How does a binder grip a surface where oily side chains sit among charged ones? That was the problem posed by the cell division protein DivIVA from unclassified Candidatus Rokubacteria. The site was largely helical, with methionine, leucine and isoleucine lying beside arginine and glutamate, and with a short strand and loops alongside. The binder was a nanobody of 117 residues.

Target sequence: MADRYFNPADVEALIPELTAVMERIRDARRDVMAVEERMKTEQQRITMAGGAAFDRDAWRADQERRERLIERMRTGLEAITRLGGVTKDLDLGLVDFPHMREGREVNLCWKFGEKAIGYWHGLDEGYAGRKPL

Starting nanobody: EVQLVESGGGLVQPGGSLTLSCAASGFEFSLSFMAWYRQAPGKKRELVAFINLTGRTFYMDSVKGRFTISRDNAKNSVYLQMNSLRAEDTAVYYCAAFDLQYMSDSWGQGTLVTVSS

Folding the sequences together gives this model.
Amino acid sequence: MADRYFNPADVEALIPELTAVMERIRDARRDVMAVEERMKTEQQRITMAGGAAFDRDAWRADQERRERLIERMRTGLEAITRLGGVTKDLDLGLVDFPHMREGREVNLCWKFGEKAIGYWHGLDEGYAGRKPL
Amino acid sequence: EVQLVESGGGLVQPGGSLTLSCAASGFEFSLSFMAWYRQAPGKKRELVAFINLTGRTFYMDSVKGRFTISRDNAKNSVYLQMNSLRAEDTAVYYCAAFDLQYMSDSWGQGTLVTVSS
């Protein structure tokens, strides 16, 4: 059983904060993955050049930016958890909230960009199986 | 490369205890959910417990009060403390990681737990 249950109105009140937090998480995720790709490309370039032209300061700056972006993601995901949500998918921006429907434990399903809570699904289902309220 | 290495399985009597450990590497552990699954012979793999990145936990009903999942981000490790073991807990136990950065799943090789008198 979940620690607490949410009604649709409870979650709808959270949507402005959920949206802002999820946006920051997804932006940081995109940025950290770009930094990691840049570092991989630079490592390959240096290897092919036998170590020539290594910019040690640029590499350190990328490492520090990577660390800051990971911490930003972690803090955002923790914030969603403190709101009572369970983050399910960062590609779609999915967060589930425990809900009791007709004596049955289910999830209220929120997708990044939705302005109201309009869907639910069973505990063994995901986004594709969600049903209108 | 992602690696999950389970340890701590073995033979134990009913009512006994075991601690399973899983050492993780090759991904950002602090951005992952961790879980223990189990699979008994001839049965489907089932979720036993999971722990999110902030330490919140979730358990299947049959193990609540007997099993405790925990994580140590400094050691990149997740644990399953199993108490009051029963014959039906006999299974191969798998560590699983759900990496939110890359939206990918990873699995260990499993460790066998046998509960028999």
């Amino acid at each position: 059983m979940a620690d607490r249950y949410f009604n649709p109105a409870d979650v709808e009140a959270l949507i402005p904060e959920l949206t802002a937090v999820m946006e920051r998480i997804r932006d940081a995720r995109r940025d950290v993955m770009a930094v990691e790709e840049r570092m991989k490309t630079e490592q390959q370039r240096i290897t092919m050049a036998g170590g020539a032209a290594f910019d040690r300061d640029a590499w350190r700056a990328d490492q520090e930016r990577r660390e800051r972006l990971i911490e930003r993601m972690r803090t955002g995901l923790e914030a969603i958890t403190r709101l009572g949500g369970v983050t399910k998918d960062l590609d779609l921006g999915l967060v589930d909230f425990p809900h009791m429907r007709e004596g049955r434990e289910v999830n209220l399903c929120w997708k990044f960009g939705e302005k109201a809570i309009g869907y639910w699904h069973g505990l063994d289902e995901g986004y594709a199986g969600r049903k209108p309220l | 490369e992602v690696q999950l290495v389970e340890s701590g399985g073995g033979l134990v009597q009913p009512g006994g205890s075991l601690t399973l450990s899983c050492a993780a590497s090759g991904f950002e552990f602090s951005l992952s959910f961790m879980a223990w699954y189990r699979q008994a012979p001839g049965k489907k793999r089932e979720l036993v417990a999971f722990i999110n990145l902030t330490g919140r936990t979730f358990y299947m009903d049959s193990v609540k009060g007997r099993f405790t999942i925990s994580r140590d981000n400094a050691k990149n490790s997740v644990y399953l403390q199993m108490n009051s073991l029963r014959a039906e807990d006999t299974a191969v136990y798998y560590c699983a990681a759900f990496d939110l950065q890359y939206m990918s799943d990873s699995w260990g090789q499993g460790t066998l737990v046998t509960v028999s008198s």

Every structure and binding change here was predicted by a computational model, and none was observed in an experiment. Each variant was compared with the best design up to that point, which I'll call the baseline. Residues are numbered sequentially along each chain, not by an antibody scheme.

## Tyr102→Ala

Let's begin in the binder's CDR3, where Tyr102 lay against the target's Met33 and hydrogen-bonded to its Glu36. With Tyr102→Ala, predicted binding went sharply downward, and the starting design remained the baseline.

The variant could not be placed reliably on the target. Perhaps a lone methyl group was too little at this partly polar spot, though that would not mean the ring itself was required.

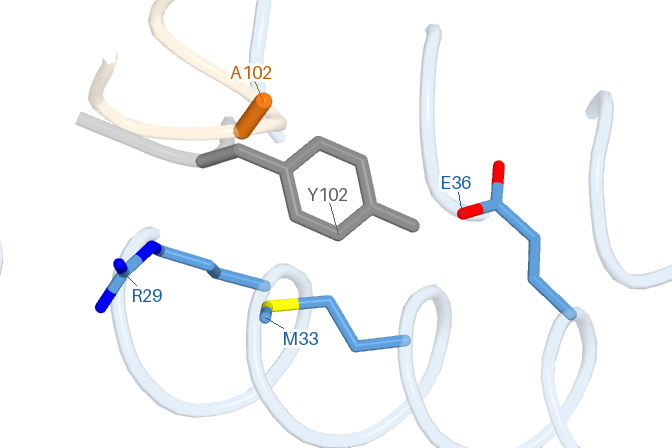
Tyr102→Ala laid onto the earlier design's pose, with the old side chain gray, the new one orange, and target residues Arg29, Met33 and Glu36 blue. These views use one predicted model apiece and draw its polar contacts as dashes; a bond that most other predictions lack is treated as absent in the text.

## Thr54→Asn

In CDR2, Thr54 rested against the target's Glu78. Here's how Thr54→Asn fared: it was predicted to bind far worse, and was dropped.

Again no dependable arrangement emerged. Both side chains are small and polar, so threonine's branched shape may have mattered, but there were no new contacts to check that against.

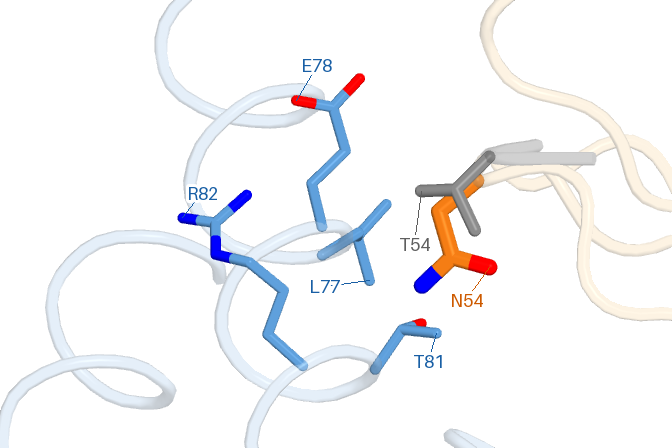
Thr54→Asn laid onto the earlier design's pose, beside target residues Leu77, Glu78, Thr81 and Arg82.

## Phe33→Tyr

Phe33, in CDR1, only grazed the target's Thr87. Upon Phe33→Tyr, the complex was predicted to form much more readily, and this variant became the baseline.

The added hydroxyl hydrogen-bonded to the backbone of Thr87. An exposed strand can offer unpaired backbone groups, and tyrosine probably reached one while preserving the ring already in place.

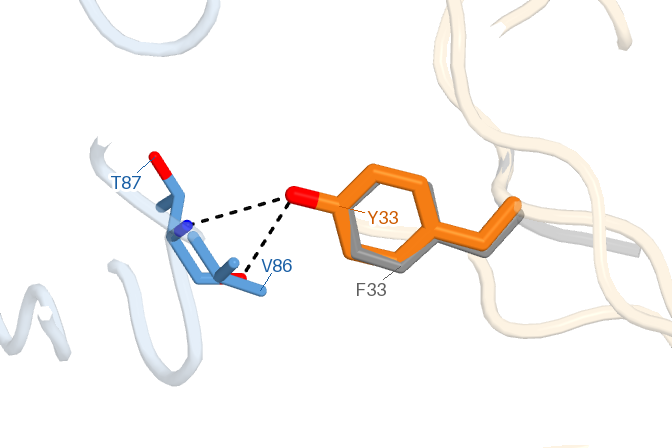
Phe33→Tyr with target residues Val86 and Thr87.

## Leu31→Ile

Leu31→Ile rearranged a CDR1 side chain that nestled against Ile70, Met73 and Arg74 on a target helix. The computed verdict was binding greatly weakened relative to the baseline, so leucine stayed.

Isoleucine kept those neighbors and even reached the target's Leu77. Elsewhere, the binder's Gln101 gained contact with Met73 but lost its hydrogen bond to the target's Glu36. Branching nearer the backbone may have shifted the fit, although the contacts hardly explain so large a loss.

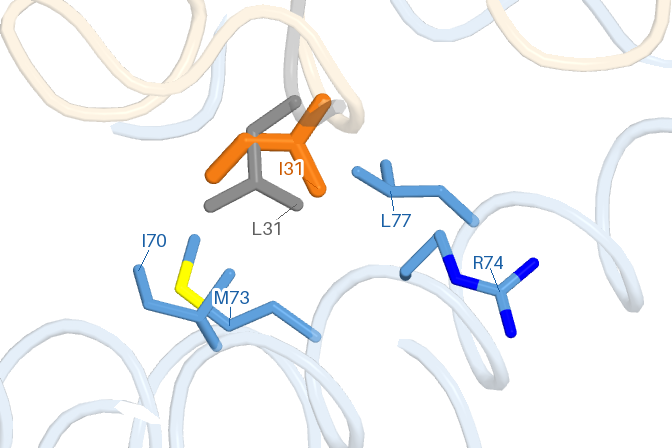
Leu31→Ile with target residues Ile70, Met73, Arg74 and Leu77.

## Phe98→Lys

Phe98, in CDR3, had no persistent contact with the target. For Phe98→Lys, the direction of predicted binding was upward, and the edit joined the baseline.

Lysine found no steady partner either, and the binder's Leu100 eased away from the target's Leu77. An indirect effect on loop shape or overall charge is possible, but the contacts left this gain unexplained.

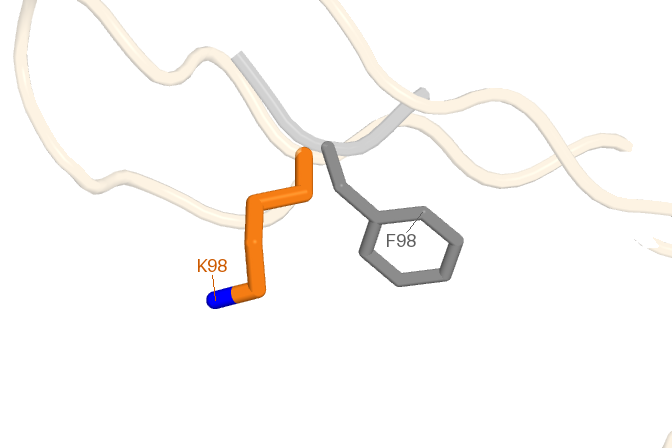
Phe98→Lys, with no target residue near enough to be drawn.

## Glu28→Leu

Glu28, in CDR1, formed a salt bridge with the target's Arg66 and leaned on its Ile70. So what about Glu28→Leu? It bound far worse in the model and was set aside.

Leucine still touched Ile70 but could not pair with arginine, which was the likely cost. In CDR3, Gln101 also lost its hydrogen bond to the target's Glu36, and Tyr102 its contact with the target's Met33.

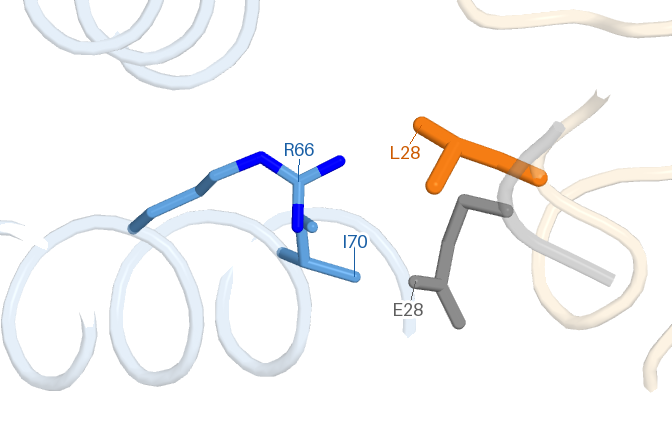
Glu28→Leu with target residues Arg66 and Ile70.

## Leu53→Tyr

Leu53, in CDR2, sat against the target's Arg74 and Leu77. After Leu53→Tyr, the complex was expected to form less readily, and the baseline stood.

Tyrosine kept Leu77, gave up Arg74, and hydrogen-bonded to both the side chain and backbone of the target's Thr87. Other contacts appeared too, but the binder's Leu31, Thr54 and Met103 lost the target's Ile70, Glu78 and Leu90, respectively. The larger ring apparently bought its hydrogen bonds by disturbing the packing of all three loops.

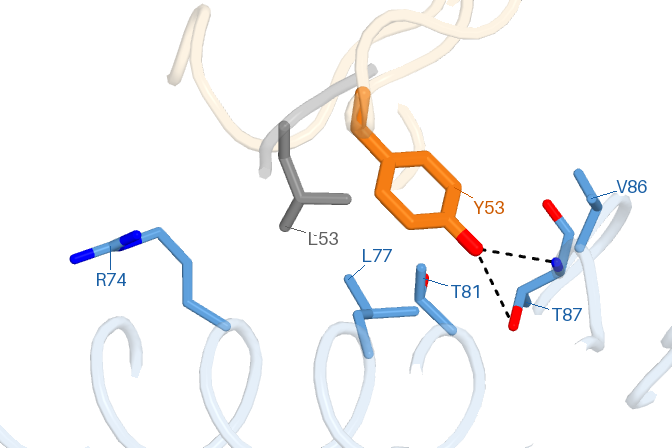
Leu53→Tyr with target residues Arg74, Leu77, Thr81, Val86 and Thr87.

## Leu100→Pro

Leu100→Pro replaced a CDR3 residue that by now only brushed the target's Arg29, Leu77 and Leu90. The prediction was for much weaker binding than the baseline's, and the edit was discarded.

Position 100 did gain a hydrogen bond from its backbone to Arg29. But proline restricts backbone angles and lacks an amide hydrogen, so it may have strained the loop that presented the neighboring residues.

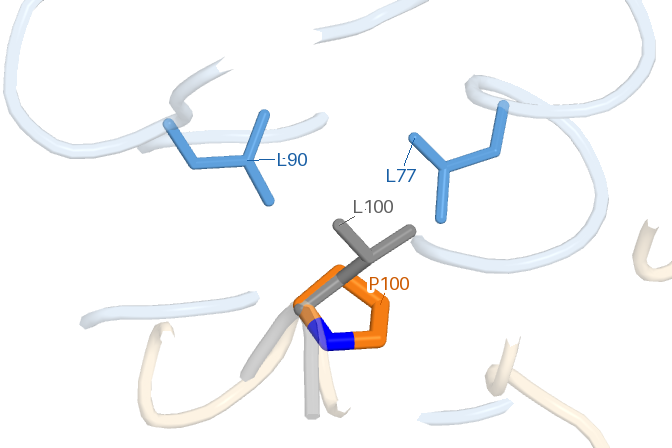
Leu100→Pro with target residues Leu77 and Leu90.

## Tyr102→Asn

The binder's Tyr102 still touched the target's Met33 and hydrogen-bonded to its Glu36. With Tyr102→Asn, predicted binding showed no clear movement, so the baseline kept tyrosine.

Asparagine merely skimmed the target's Arg29 and Met33, which suggests that the ring and its hydrogen bond were dispensable. Polarity might explain why asparagine was tolerated where alanine was not, but remember that they were tested on different baselines.

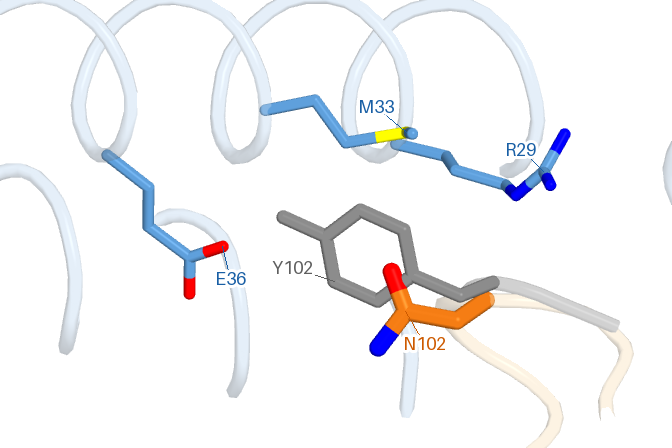
Tyr102→Asn with target residues Arg29, Met33 and Glu36.

## Gln101→Leu

Next door, the binder's Gln101 touched the target's Val32, hydrogen-bonded to Glu36, and made a backbone hydrogen bond to Arg29. Here's the story with Gln101→Leu: it was predicted to bind better, and it became the baseline.

Leucine retained the Arg29 bond and the Val32 contact and added the target's Met73, while the binder's Tyr102 settled against Glu36. Covering nonpolar valine and methionine was plausibly worth more than the lost hydrogen bond, for which water could compete.

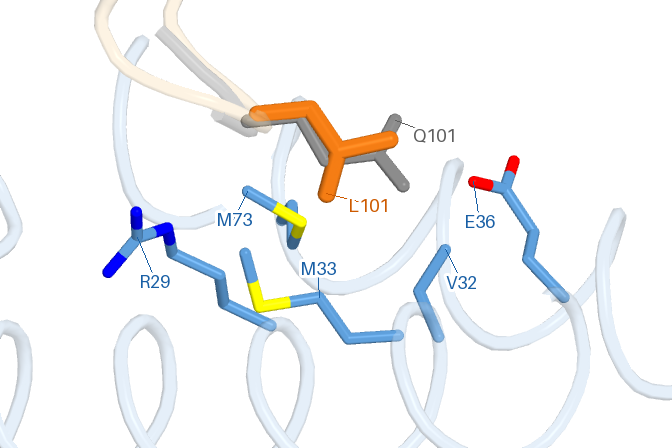
Gln101→Leu with target residues Arg29, Val32, Met33, Glu36 and Met73.

## Arg56→Tyr

Arg56, in CDR2, made a salt bridge with the target's Asp3. Upon Arg56→Tyr, the modelled complex formed about as readily, and the baseline was unchanged.

Tyrosine made only glancing contact with Asp3. That aspartate lay in a loop near the start of the chain, where mobility and water may have made an ion pair worth little.

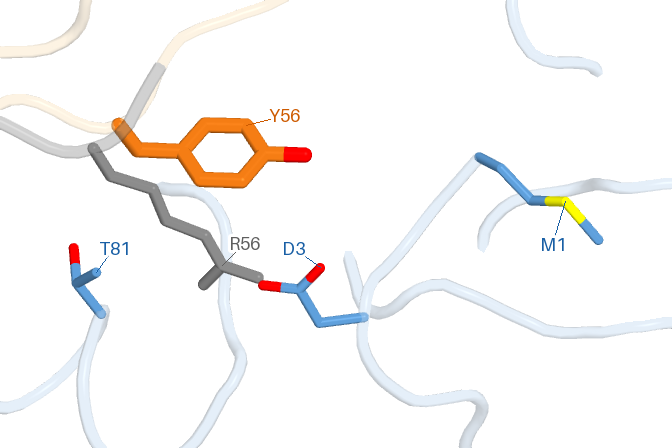
Arg56→Tyr with target residues Met1, Asp3 and Thr81.

## Arg56→Thr

Arg56→Thr put a much shorter side chain in place of the same binder arginine, the partner of the target's Asp3. The computed call was essentially unchanged binding, and arginine stayed.

Threonine had no lasting contact with the target. Since both a large and a small replacement gave up the salt bridge without clear cost, it probably contributed little.

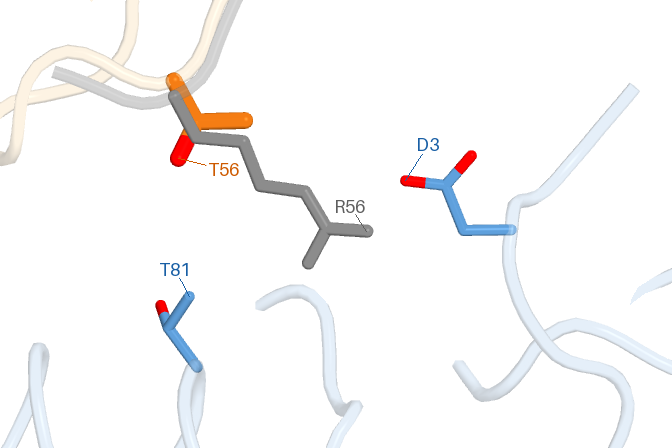
Arg56→Thr with target residues Asp3 and Thr81.

## Glu28→Leu with Leu101 present

Glu28→Leu came up again, now on the baseline carrying Leu101. The binder's Glu28 paired with the target's Arg66 and touched Ile70, but also sat near the like-charged Glu67. Predicted binding moved downward, and glutamate was retained.

Leucine held only Ile70, and the binder's Tyr102 stopped resting against the target's Glu36. The penalty was milder than before, but the attraction to Arg66 still seemed to outweigh any repulsion from Glu67.

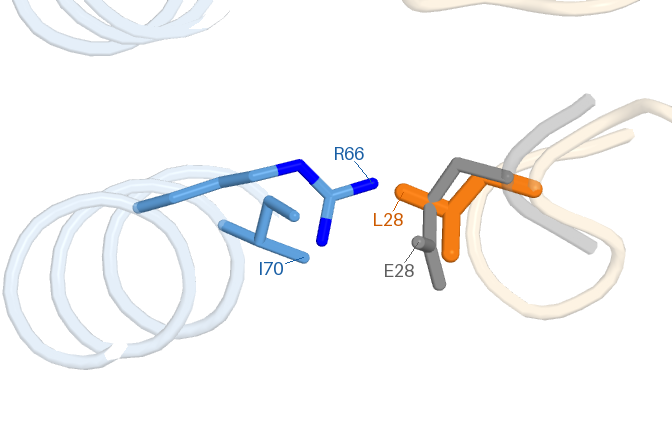
Glu28→Leu beside target residues Arg66 and Ile70.

## Tyr33→Ile

The binder's Tyr33 hydrogen-bonded to the backbone of the target's Thr87. And the Tyr33→Ile variant? It was predicted to bind worse and was not carried forward.

Isoleucine scarcely reached Thr87, and the binder's Arg56 lost its salt bridge to the target's Asp3. Given how well position 56 tolerated change, the missing hydroxyl was the likelier cause, since phenylalanine had lacked it too.

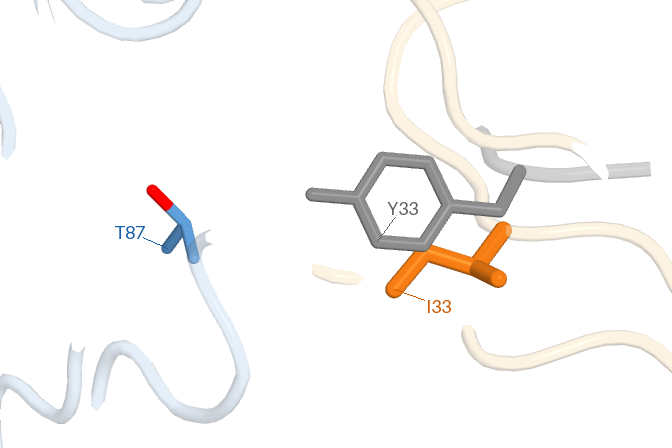
Tyr33→Ile with target residue Thr87.

## Leu31→Glu

The binder's Leu31 still lay among the target's Ile70, Met73 and Arg74. Following Leu31→Glu, the complex was predicted to form far less readily, so the baseline held.

The model gave no trustworthy placement for this variant. You might picture glutamate pairing with Arg74, but putting a charge against isoleucine and methionine probably cost more than such a pair could repay.

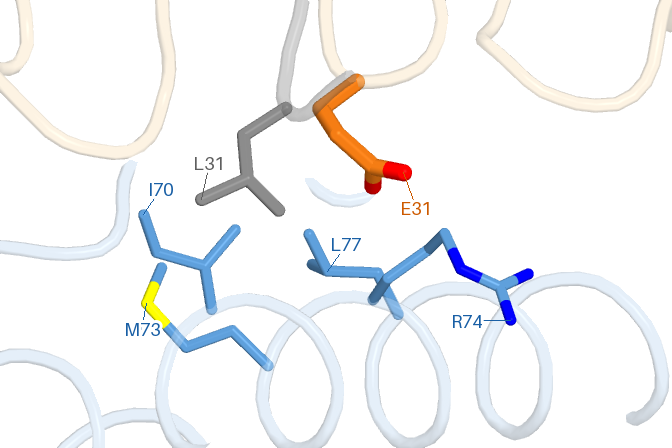
Leu31→Glu with target residues Ile70, Met73, Arg74 and Leu77.

## Tyr102→Arg

Tyr102→Arg replaced the CDR3 ring that lay against the target's Met33 and Glu36 and hydrogen-bonded to the latter. Predicted binding came out about level with the baseline, which kept its tyrosine.

Arginine formed a salt bridge with Glu36 and gave up Met33. This may have been an even trade, or, as asparagine suggested, the exact contacts here may have mattered little.

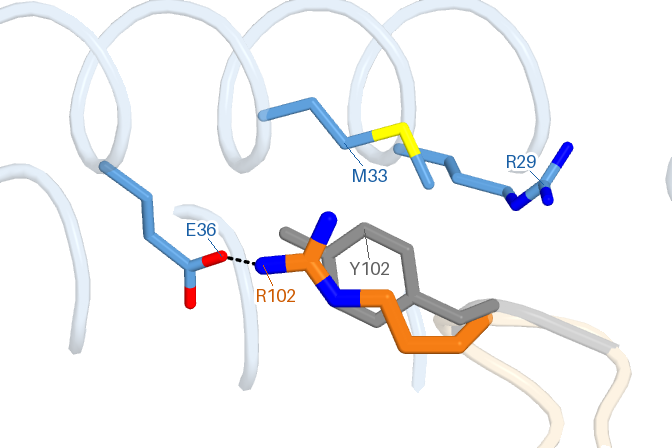
Tyr102→Arg with target residues Arg29, Met33 and Glu36.

## The design and the site

The best design overall was Phe33→Tyr/Phe98→Lys/Gln101→Leu, which was predicted to bind far better than the starting nanobody.

Its sequence: EVQLVESGGGLVQPGGSLTLSCAASGFEFSLSYMAWYRQAPGKKRELVAFINLTGRTFYMDSVKGRFTISRDNAKNSVYLQMNSLRAEDTAVYYCAAKDLLYMSDSWGQGTLVTVSS

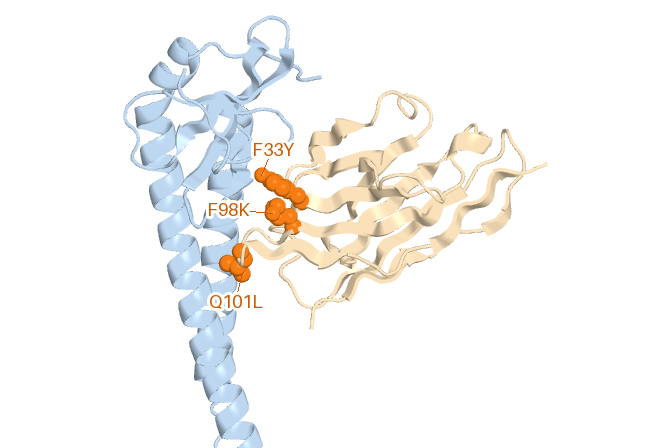
The whole final complex, with the target pale blue, the binder pale orange, and the side chains that differ from the start as orange spheres.

So what did this target want from a binder? The predictions favored well-fitted nonpolar side chains on its helices: the binder's Leu31 against Ile70, Met73 and Arg74, its Leu53 against Arg74 and Leu77, and its Leu101 against Val32 and Met73. Around these, they favored glutamate at binder position 28 to pair with the target's Arg66, tyrosine at 33 to reach the backbone of Thr87, and threonine at 54 beside Glu78. Lysine was preferred to phenylalanine at 98, for reasons that remained unclear.

There was more freedom at binder position 56, where the salt bridge was dispensable, and at 102, where tyrosine, asparagine and arginine fared alike. The predictions argued against alanine at 102, glutamate or isoleucine at 31, leucine at 28, a bulky ring at 53, asparagine at 54 and proline at 100. Across the series, an added contact was no guarantee of better predicted binding, and it seemed to help most when it left the surrounding fit intact.